# Fitting a minibinder to acyl-protein thioesterase 1

A site that combines strand backbone with hydrophobic side chains poses two chemical problems at once. The backbone needs precisely aligned hydrogen-bond partners, while the oily surfaces around it need cover of the right shape. This site on acyl-protein thioesterase 1 from Dothideomycetes poses both, and adds a rim of polar and charged residues. Every structure and effect described here comes from comparing computed models of the interface, not from measurement.

Target sequence: MDARQNAWYIPSSLTPAPAGRPELAPEEDEEGLRKSVKYVESLIDDLTTRGIPPNRIVLGGFSQGCALALLTELTSRHSGKLAGIVGLMGYLPLPETIQKLRTEGGLPHVVGHVPMFLARGVSDRLIPRSKWVEGLNKLKELGVDDGALEIKEYEGLAHALSPAVLQDLSKWLKRVVPKLED

Starting minibinder, 65 residues: SSSERFIRFLARLVRLYNDDEDDEVDIVVDDDKVTLKFSSGVPVKLYKIPGNDDVGYAFLFIIPN

Predicted complex (target, then binder):
């Protein structure tokens, strides 16, 4: 099977655990997620080997691609080195596992300044807002600098993209990866 | 399709980034990657990461020095 047609991980229920009962959260496909992170890591390795500086690369994703992009940033050997991360209409996977994965990978305990553009449609019924908020809280708990986060929620938007997202994202890109003068 | 819609979104993103709304795009499939190449020759690369388009999309946005 062509890798371009395979799912990155097996999705699980996004129903949040009851308050104070994190052990009741649905189990996620850690093996699939980690394998997919290694794949994306290798794509970035190819670019850097060809001379592209990591701080000129933005990794982004929509839906499951958002989960993959965030996990790659937080757990791969490129953590803290990319120009920024784009997370659209998704969530942070493995929130209670990320710190362990960072330690296993020899990454700093505190994530630090990682520019991120994080967007959600207010009417998105596939990714519950509670799961989105859980992810945002975990990013701050992991030490992502608040000044690095551009967090947007779009009224009237569901699990989809819009011109408003496009315009905001393009402005963000110009800041984190400025065009070079000819 | 959802794949086609996302590729159009990414093309529009590059056009806005470069302030060139008329830039034409060609979709190039090479190895494992779907690459968007713009007729202007602007040094912006956009690689769509392979995956199942029914569940989501991932991409690399690259501006070489």
């Amino acid at each position: 099977m062509d890798a371009r047609q395979n799912a990155w991980y097996i999705p699980s229920s996004l129903t949040p655990a009851p308050a104070g009962r994190p052990e009741l959260a649905p189990e996620e496909d850690e093996e699939g997620l980690r394998k997919s992170v290694k794949y994306v890591e290798s794509l970035i390795d190819d670019l850097t080997t060809r001379g592209i500086p990591p701080n000129r690369i933005v990794l982004g994703g929509f839906s499951q691609g958002c989960a993959l992009a965030l996990l790659t940033e937080l757990t791969s050997r490129h953590s803290g080195k990319l120009a920024g991360i784009v997370g659209l209409m998704g969530y942070l996977p493995l929130p209670e596992t990320i710190q362990k994965l960072r330690t296993e990978g020899g990454l700093p305990h505190v994530v630090g300044h990682v520019p991120m553009f994080l967007a959600r449609g207010v009417s998105d019924r596939l990714i519950p807002r509670s799961k989105w908020v859980e992810g945002l809280n975990k990013l701050k708990e992991l030490g992502v600098d608040d000044g690095a986060l551009e967090i947007k929620e779009y009224e009237g938007l569901a699990h989809a993209l819009s011109p408003a997202v496009l315009q905001d994202l393009s402005k963000w890109l110009k800041r984190v990866v400025p065009k070079l003068e000819d | 399709s959802s794949s086609e819609r996302f590729i159009r979104f990414l093309a529009r993103l590059v056009r806005l980034y470069n302030d060139d709304e008329d830039d034409e795009v060609d979709i190039v499939v090479d190895d494992d990657k779907v690459t968007l190449k713009f007729s202007s020759g602007v040094p912006v690369k956009l690689y769509k990461i392979p995956g199942n388009d029914d569940v989501g999309y991932a991409f690399l946005f690259i501006i070489p020095n």

The binder's fourth strand and adjoining loop pair with a target strand: binder Tyr57, Phe59, Phe61 and Ile63 make backbone hydrogen bonds to target Phe62, Gly60, Val58 and Arg56, respectively. The binder's first helix lays Phe9, Leu13, Leu16 and Tyr17 along the target helix that carries Leu166 and Leu173.

Each variant makes one or more swaps in the incumbent, the best binder so far.

## 1. P50D/V55E/A58L/F59L

Against the target, the P50D/V55E/A58L/F59L form is predicted to perform on a par with the starting design, which remains the incumbent.

On the fourth strand, Ala58 touches target Trp8, whereas the longer Leu58 reaches target Val40, Leu59 and Ala69. Binder Leu59 keeps its backbone bond but loses the phenylalanine's contact with target Val86. The two acidic loop swaps give up hydrogen bonds to target Trp8, Ser63 and Gln64. Gains and losses may be cancelling.

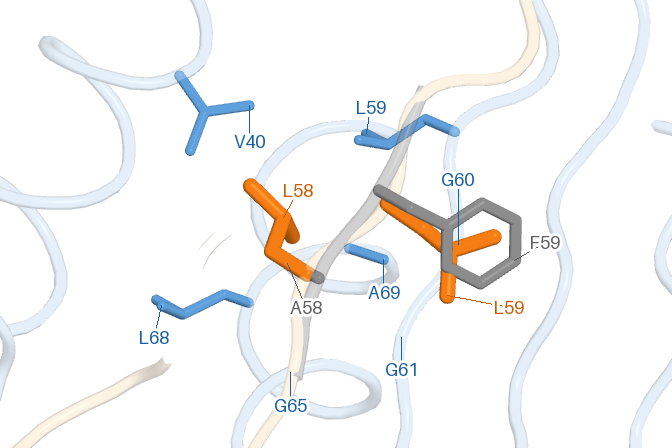
A58L and F59L near target Val40, Leu59, Gly60 and Ala69, with old side chains gray, new ones orange and target residues blue. These views use one predicted model apiece and draw its polar contacts as dashes; only those that persist from model to model count as bonds in the text.

## 2. L16M/N18D/F59Y

From what the model says, L16M/N18D/F59Y likely diminishes binding, so the incumbent stays.

On the binder helix, Met16 adds contact with target Gln167, and Asp18 forms a salt bridge with target Lys179. On the strand, Tyr59 keeps its backbone bond but loses target Gly61 and Val86. Its hydroxyl may be poorly accommodated on this nonpolar surface, though the swap is not tested alone.

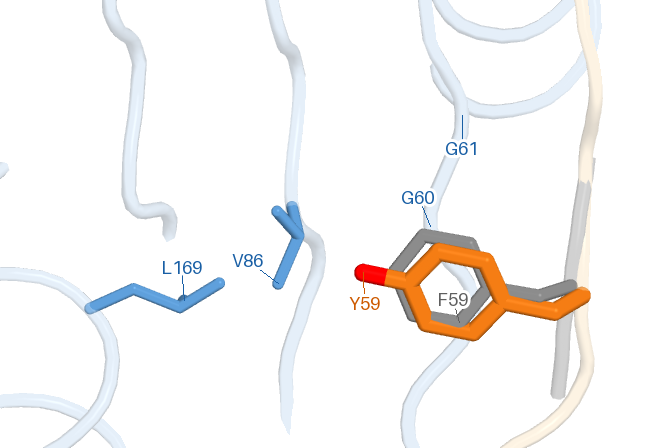
F59Y beside target Gly60, Gly61, Val86 and Leu169.

## 3. A58S

With the incumbent as the baseline, A58S lowers predicted affinity and is dropped.

Alanine rests against target Trp8, which serine only grazes. Elsewhere, binder Tyr47 and Ile49 lose target Leu47 and Val40, and binder Pro50 loses its hydrogen bond to target Trp8. A hydroxyl is costly to remove from water, so serine plausibly suits these hydrophobic surroundings less well than alanine.

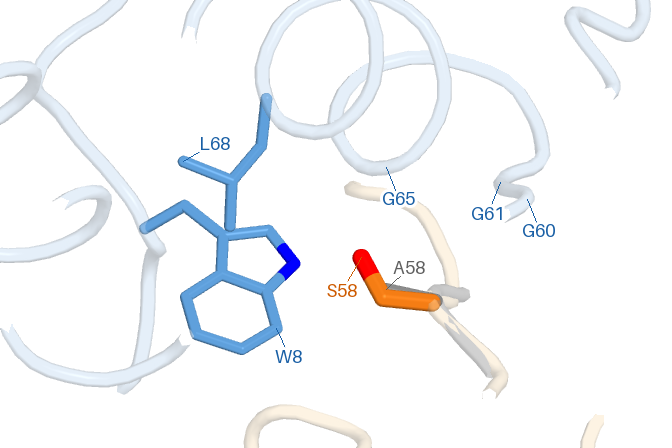
A58S among target Trp8, Gly60, Gly61, Gly65 and Leu68.

## 4. D19Q/G51W/N52L

What is modeled here is D19Q/G51W/N52L, and it appears to impair binding. The incumbent is unchanged.

Just past the binder helix, neutral Gln19 cannot reproduce the aspartate's salt bridges to target Lys174 and Lys179. In the loop before the fourth strand, Trp51 gains contact with target Ala7, but Leu52 loses both that residue and a backbone bond to target Asn6. The added hydrophobic bulk apparently fails to repay the lost polar interactions.

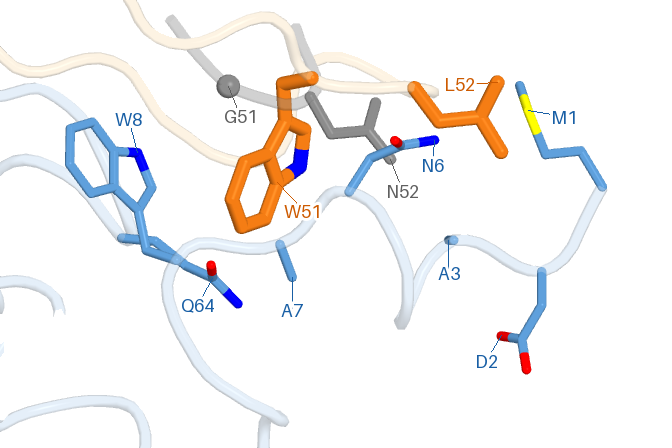
G51W and N52L near target Ala3, Asn6, Ala7 and Trp8, with the old binder overlaid on the new pose.

## 5. K33P/F61I/N65D

The predicted outcome of K33P/F61I/N65D is no real change in binding, and the variant is set aside.

Pro33 removes a positive charge from a binder loop near target Arg50, which should ease repulsion. On the strand, Ile61 keeps its backbone bond to target Val58 but loses target Leu173. At the binder's tail, Asp65 gives up a hydrogen bond to target Arg56 and forms no salt bridge in its place. Nearby opposite charges do not always pair.

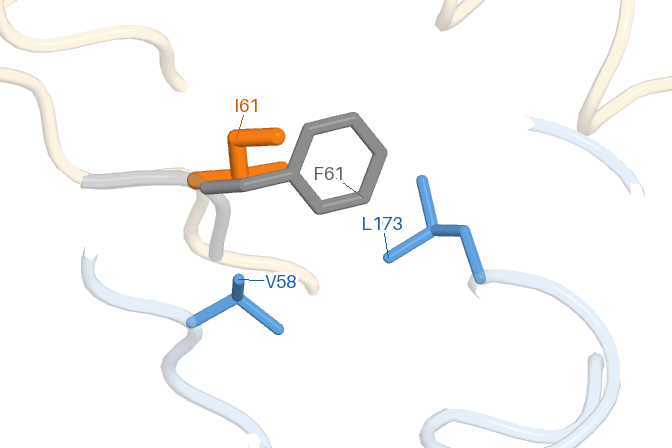
F61I with target Val58 and Leu173.

## 6. L13H/Y17W/N52Y/N65Y

The L13H/Y17W/N52Y/N65Y form is predicted to perform far worse against the target than the incumbent, and is discarded.

Binder Leu13 nestles among target Leu166, Leu169, Ser170 and Leu173. Of these, the more polar histidine retains only Leu166. Trp17 meets target Ser170 but loses the tyrosine's contacts, including hydrogen bonds to the backbone of target Val177 and Lys179. The binder changes position, and although both new loop tyrosines find partners, disruption of the helix face probably outweighs them.

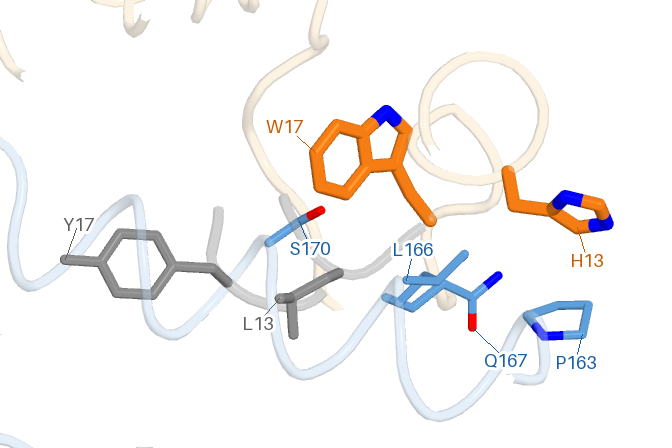
Y17W and L13H near target Pro163, Leu166, Gln167 and Ser170, with the old binder overlaid on the new pose.

## 7. N52D

According to the model, N52D likely has no effect on binding, so the starting design stays.

Like asparagine, Asp52 bonds to the backbone of target Asn6 and lies against target Ala7. The bond uses the binder's main chain and the two side chains are similar in shape, which may explain why this loop tolerates the charge.

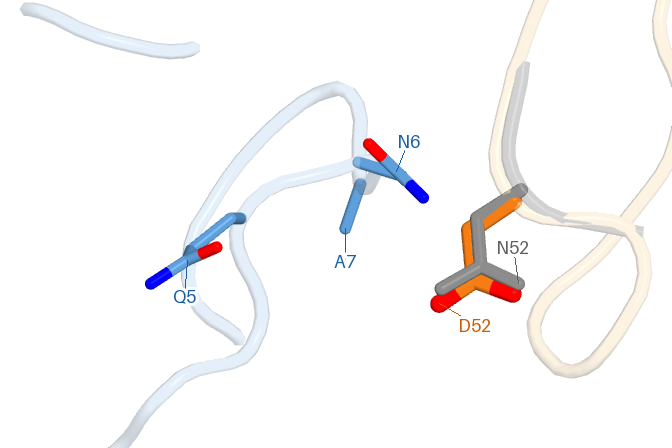
N52D next to target Gln5, Asn6 and Ala7.

## 8. F61I

Relative to the incumbent, F61I raises predicted affinity, and this variant takes its place.

Ile61 preserves the backbone bond to target Val58 and the contact with target Leu173, and also fits against Val58 itself. Isoleucine is beta-branched and favors strand geometry, which may help, even as a few contacts lapse elsewhere. The same swap brings no net gain in variant 5, suggesting that its companions there mask the benefit.

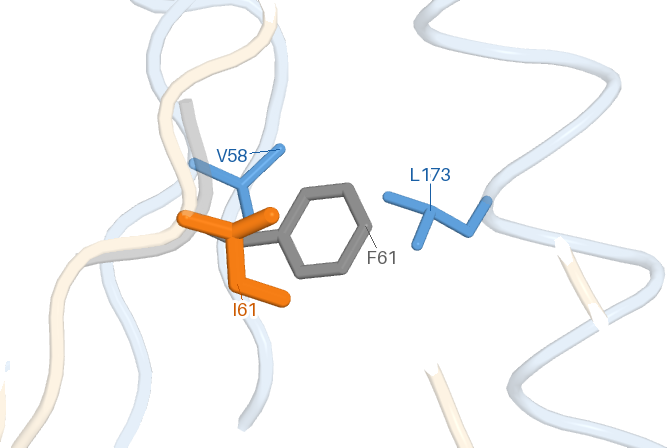
F61I beside target Val58 and Leu173.

## 9. L13H/L16F/N65M

The modeled change is L13H/L16F/N65M, and it appears to impair binding severely. The F61I incumbent stays.

His13 again keeps only target Leu166. Phe16 finds no lasting partner, where leucine touches target Leu166 and Ser170 and bonds through its backbone to target Lys174. Met65 reaches target Pro53 and Arg56, but the binder shifts and other helix contacts fall away. Both variants containing L13H fare this way, which casts suspicion on histidine without isolating it.

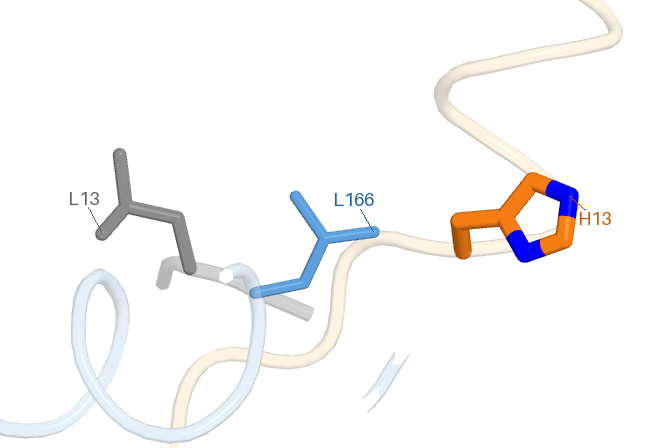
L13H near target Leu166, with the old binder overlaid on the new pose.

## 10. D54K/A58S/I61F

The computed outcome of D54K/A58S/I61F is a large loss of binding, and none of the swaps is kept.

Reversing the charge at binder loop position 54 breaks a salt bridge to target Arg4. Ser58 finds a hydrogen bond to the backbone of target Gly65 but loses target Trp8. Phe61 has the same partners as isoleucine here, so contacts alone do not explain the earlier preference between them. Variants 3 and 8 already count against two of these swaps, and the charge reversal may add to the cost.

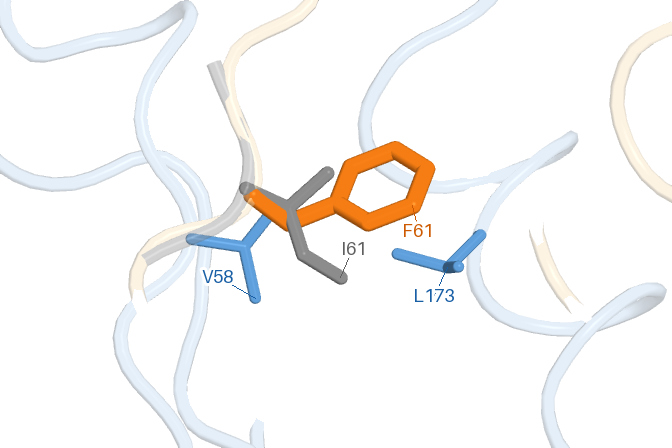
I61F with target Val58 and Leu173.

## 11. L60F/I62L/P64V/N65D

Against the target, the L60F/I62L/P64V/N65D form is expected to perform far worse than the incumbent, which is retained.

The strand slips by one residue. Binder Phe60, Leu62 and Val64 take over the backbone bonds to target Gly60, Val58 and Arg56 from binder positions 59, 61 and 63. Position 60 thereby leaves target Ile44 and Leu59, and position 62 leaves target Leu47 and Ile52, while position 65 stays marginal. Side chains alternate faces along a strand, so this slip reassigns their surroundings and probably explains the loss.

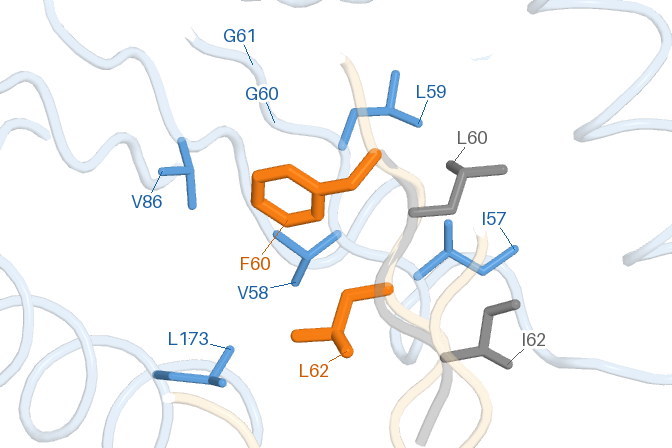
L60F and I62L along target Ile57 to Gly61, with target Val86 and Leu173.

## 12. F6M/K45Y/N52D

The model suggests that F6M/K45Y/N52D likely enhances binding, and all three swaps join the incumbent.

On the helix, flexible Met6 touches target Phe62 and Leu161, as phenylalanine does. On the third strand, Tyr45 only brushes target Leu47 and Arg50, though replacing lysine removes a positive charge from that arginine's vicinity. Asp52 loses target Ala7. Elsewhere, binder Phe9 gains target Val165, and binder Ile49 moves from a target helix to target Trp8. These contacts offer no clear explanation for the gain.

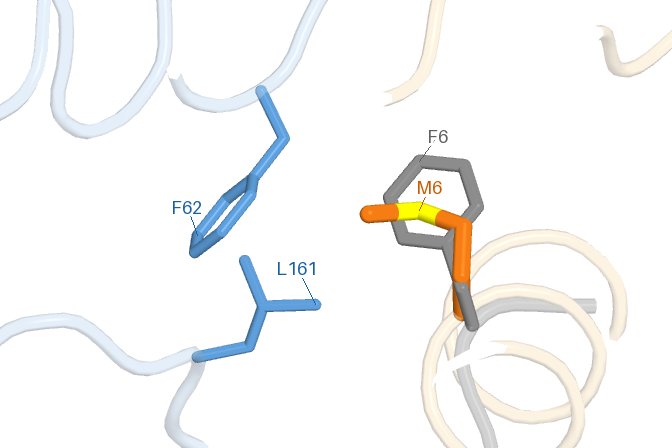
F6M beside target Phe62 and Leu161.

## 13. R12F/Y47I/F59S/I63Q

With the incumbent as the baseline, R12F/Y47I/F59S/I63Q sharply lowers predicted affinity and is rejected.

Phe12 on the helix and Ile47 on the third strand keep their predecessors' partners. Ser59 and Gln63 remain paired with the target backbone, but the first loses its packing against target Gly60, Gly61 and Val86, and the second leaves target Leu173 and Val177. The likely lesson is that strand pairing needs hydrophobic side chains to support it.

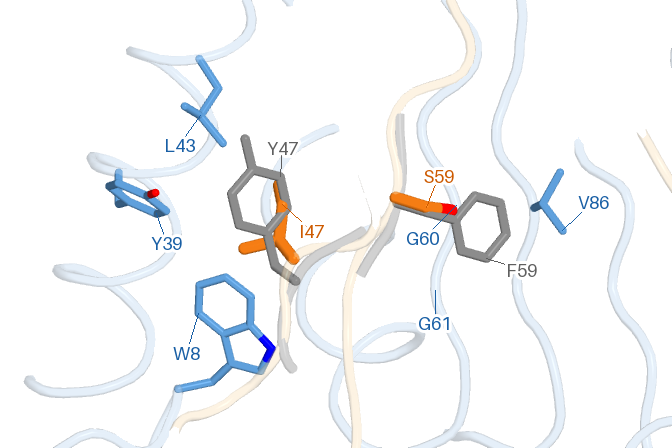
F59S and Y47I with target Trp8, Leu43, Gly60, Gly61 and Val86.

## 14. N18V/P43V/G56S/A58L

What is modeled in this case is N18V/P43V/G56S/A58L, and it appears to enhance binding. This variant becomes the incumbent.

Ala58 makes only glancing contact in the previous incumbent, whereas Leu58 reaches target Val40, Leu59 and Leu68. In the preceding loop, Ser56 lies against target Gln64 and bonds to its backbone. Val18 loses a hydrogen bond to target Lys179, and Val43 makes no lasting target contact. Filling hydrophobic space at position 58 is a plausible cause. It fits variant 3, and variant 1 if the other swaps there offset it, but leucine is never tested alone.

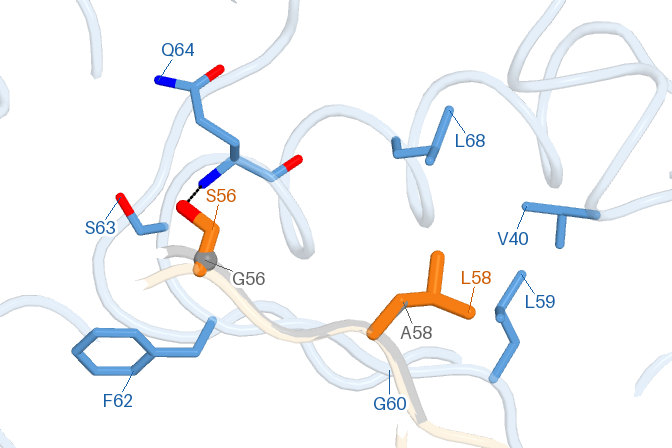
A58L and G56S among target Val40, Leu59, Gln64 and Leu68.

## 15. D54N/S56G/I62L

The predicted outcome of D54N/S56G/I62L is essentially unchanged binding, so the incumbent stands.

Asn54 keeps the aspartate's hydrogen bonds to target Ser63 and His159 and adds bonds to target Gln64, suggesting that charge is dispensable in this arrangement. Gly56 no longer rests against that glutamine but still bonds to it. Leu62 covers target Leu47 and Ile52 just as isoleucine does, so I62L need not cause the slip seen in variant 11.

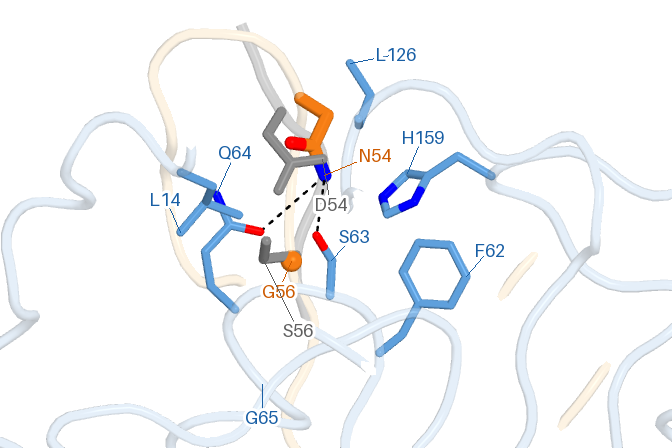
D54N and S56G near target Ser63, Gln64, Leu126 and His159.

## What this target wants from a binder

The best design overall is variant 14, which carries F6M/N18V/P43V/K45Y/N52D/G56S/A58L/F61I. It is predicted to bind far better than the start, and its interface is modeled with confidence.

Final sequence: SSSERMIRFLARLVRLYVDDEDDEVDIVVDDDKVTLKFSSGVVVYLYKIPGDDDVSYLFLIIIPN

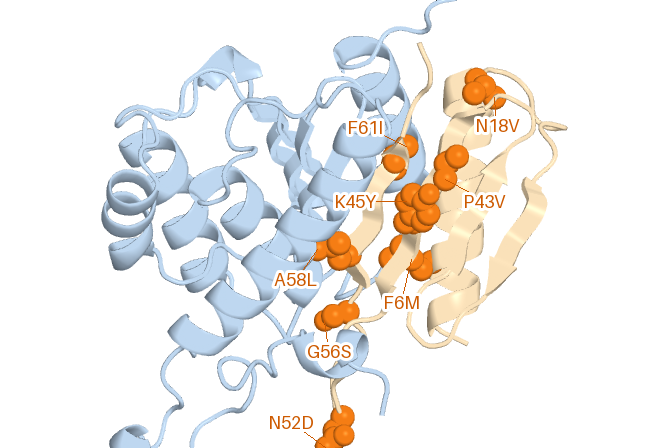
The final complex, with the target pale blue, the binder pale orange and side chains that differ from the start as orange spheres.

The predictions favor a binder strand paired in register through positions 57, 59, 61 and 63, with hydrophobic side chains on both faces. The preferred set is Leu58, Phe59, Leu60, Ile61, isoleucine or leucine at 62, and Ile63. Single swaps support isoleucine over phenylalanine at 61 and alanine over serine at 58, while the other preferences are inferred from combined swaps.

On the binder helix, the models favor Phe9, Leu13 and Leu16 against the target's leucine-rich helix, with Tyr17 supplying both a ring and a hydrogen bond. At the rim, they favor an acid at binder position 19 near target Lys174, and a hydrogen-bonding side chain at 54 for target Ser63 and His159.

The predictions argue against polar side chains at binder positions 13, 58, 59 and 63, lysine at 54, and phenylalanine at 16 or 60. In these variants, extra contacts from the loops and tail do not make up for disturbing the helix or strand.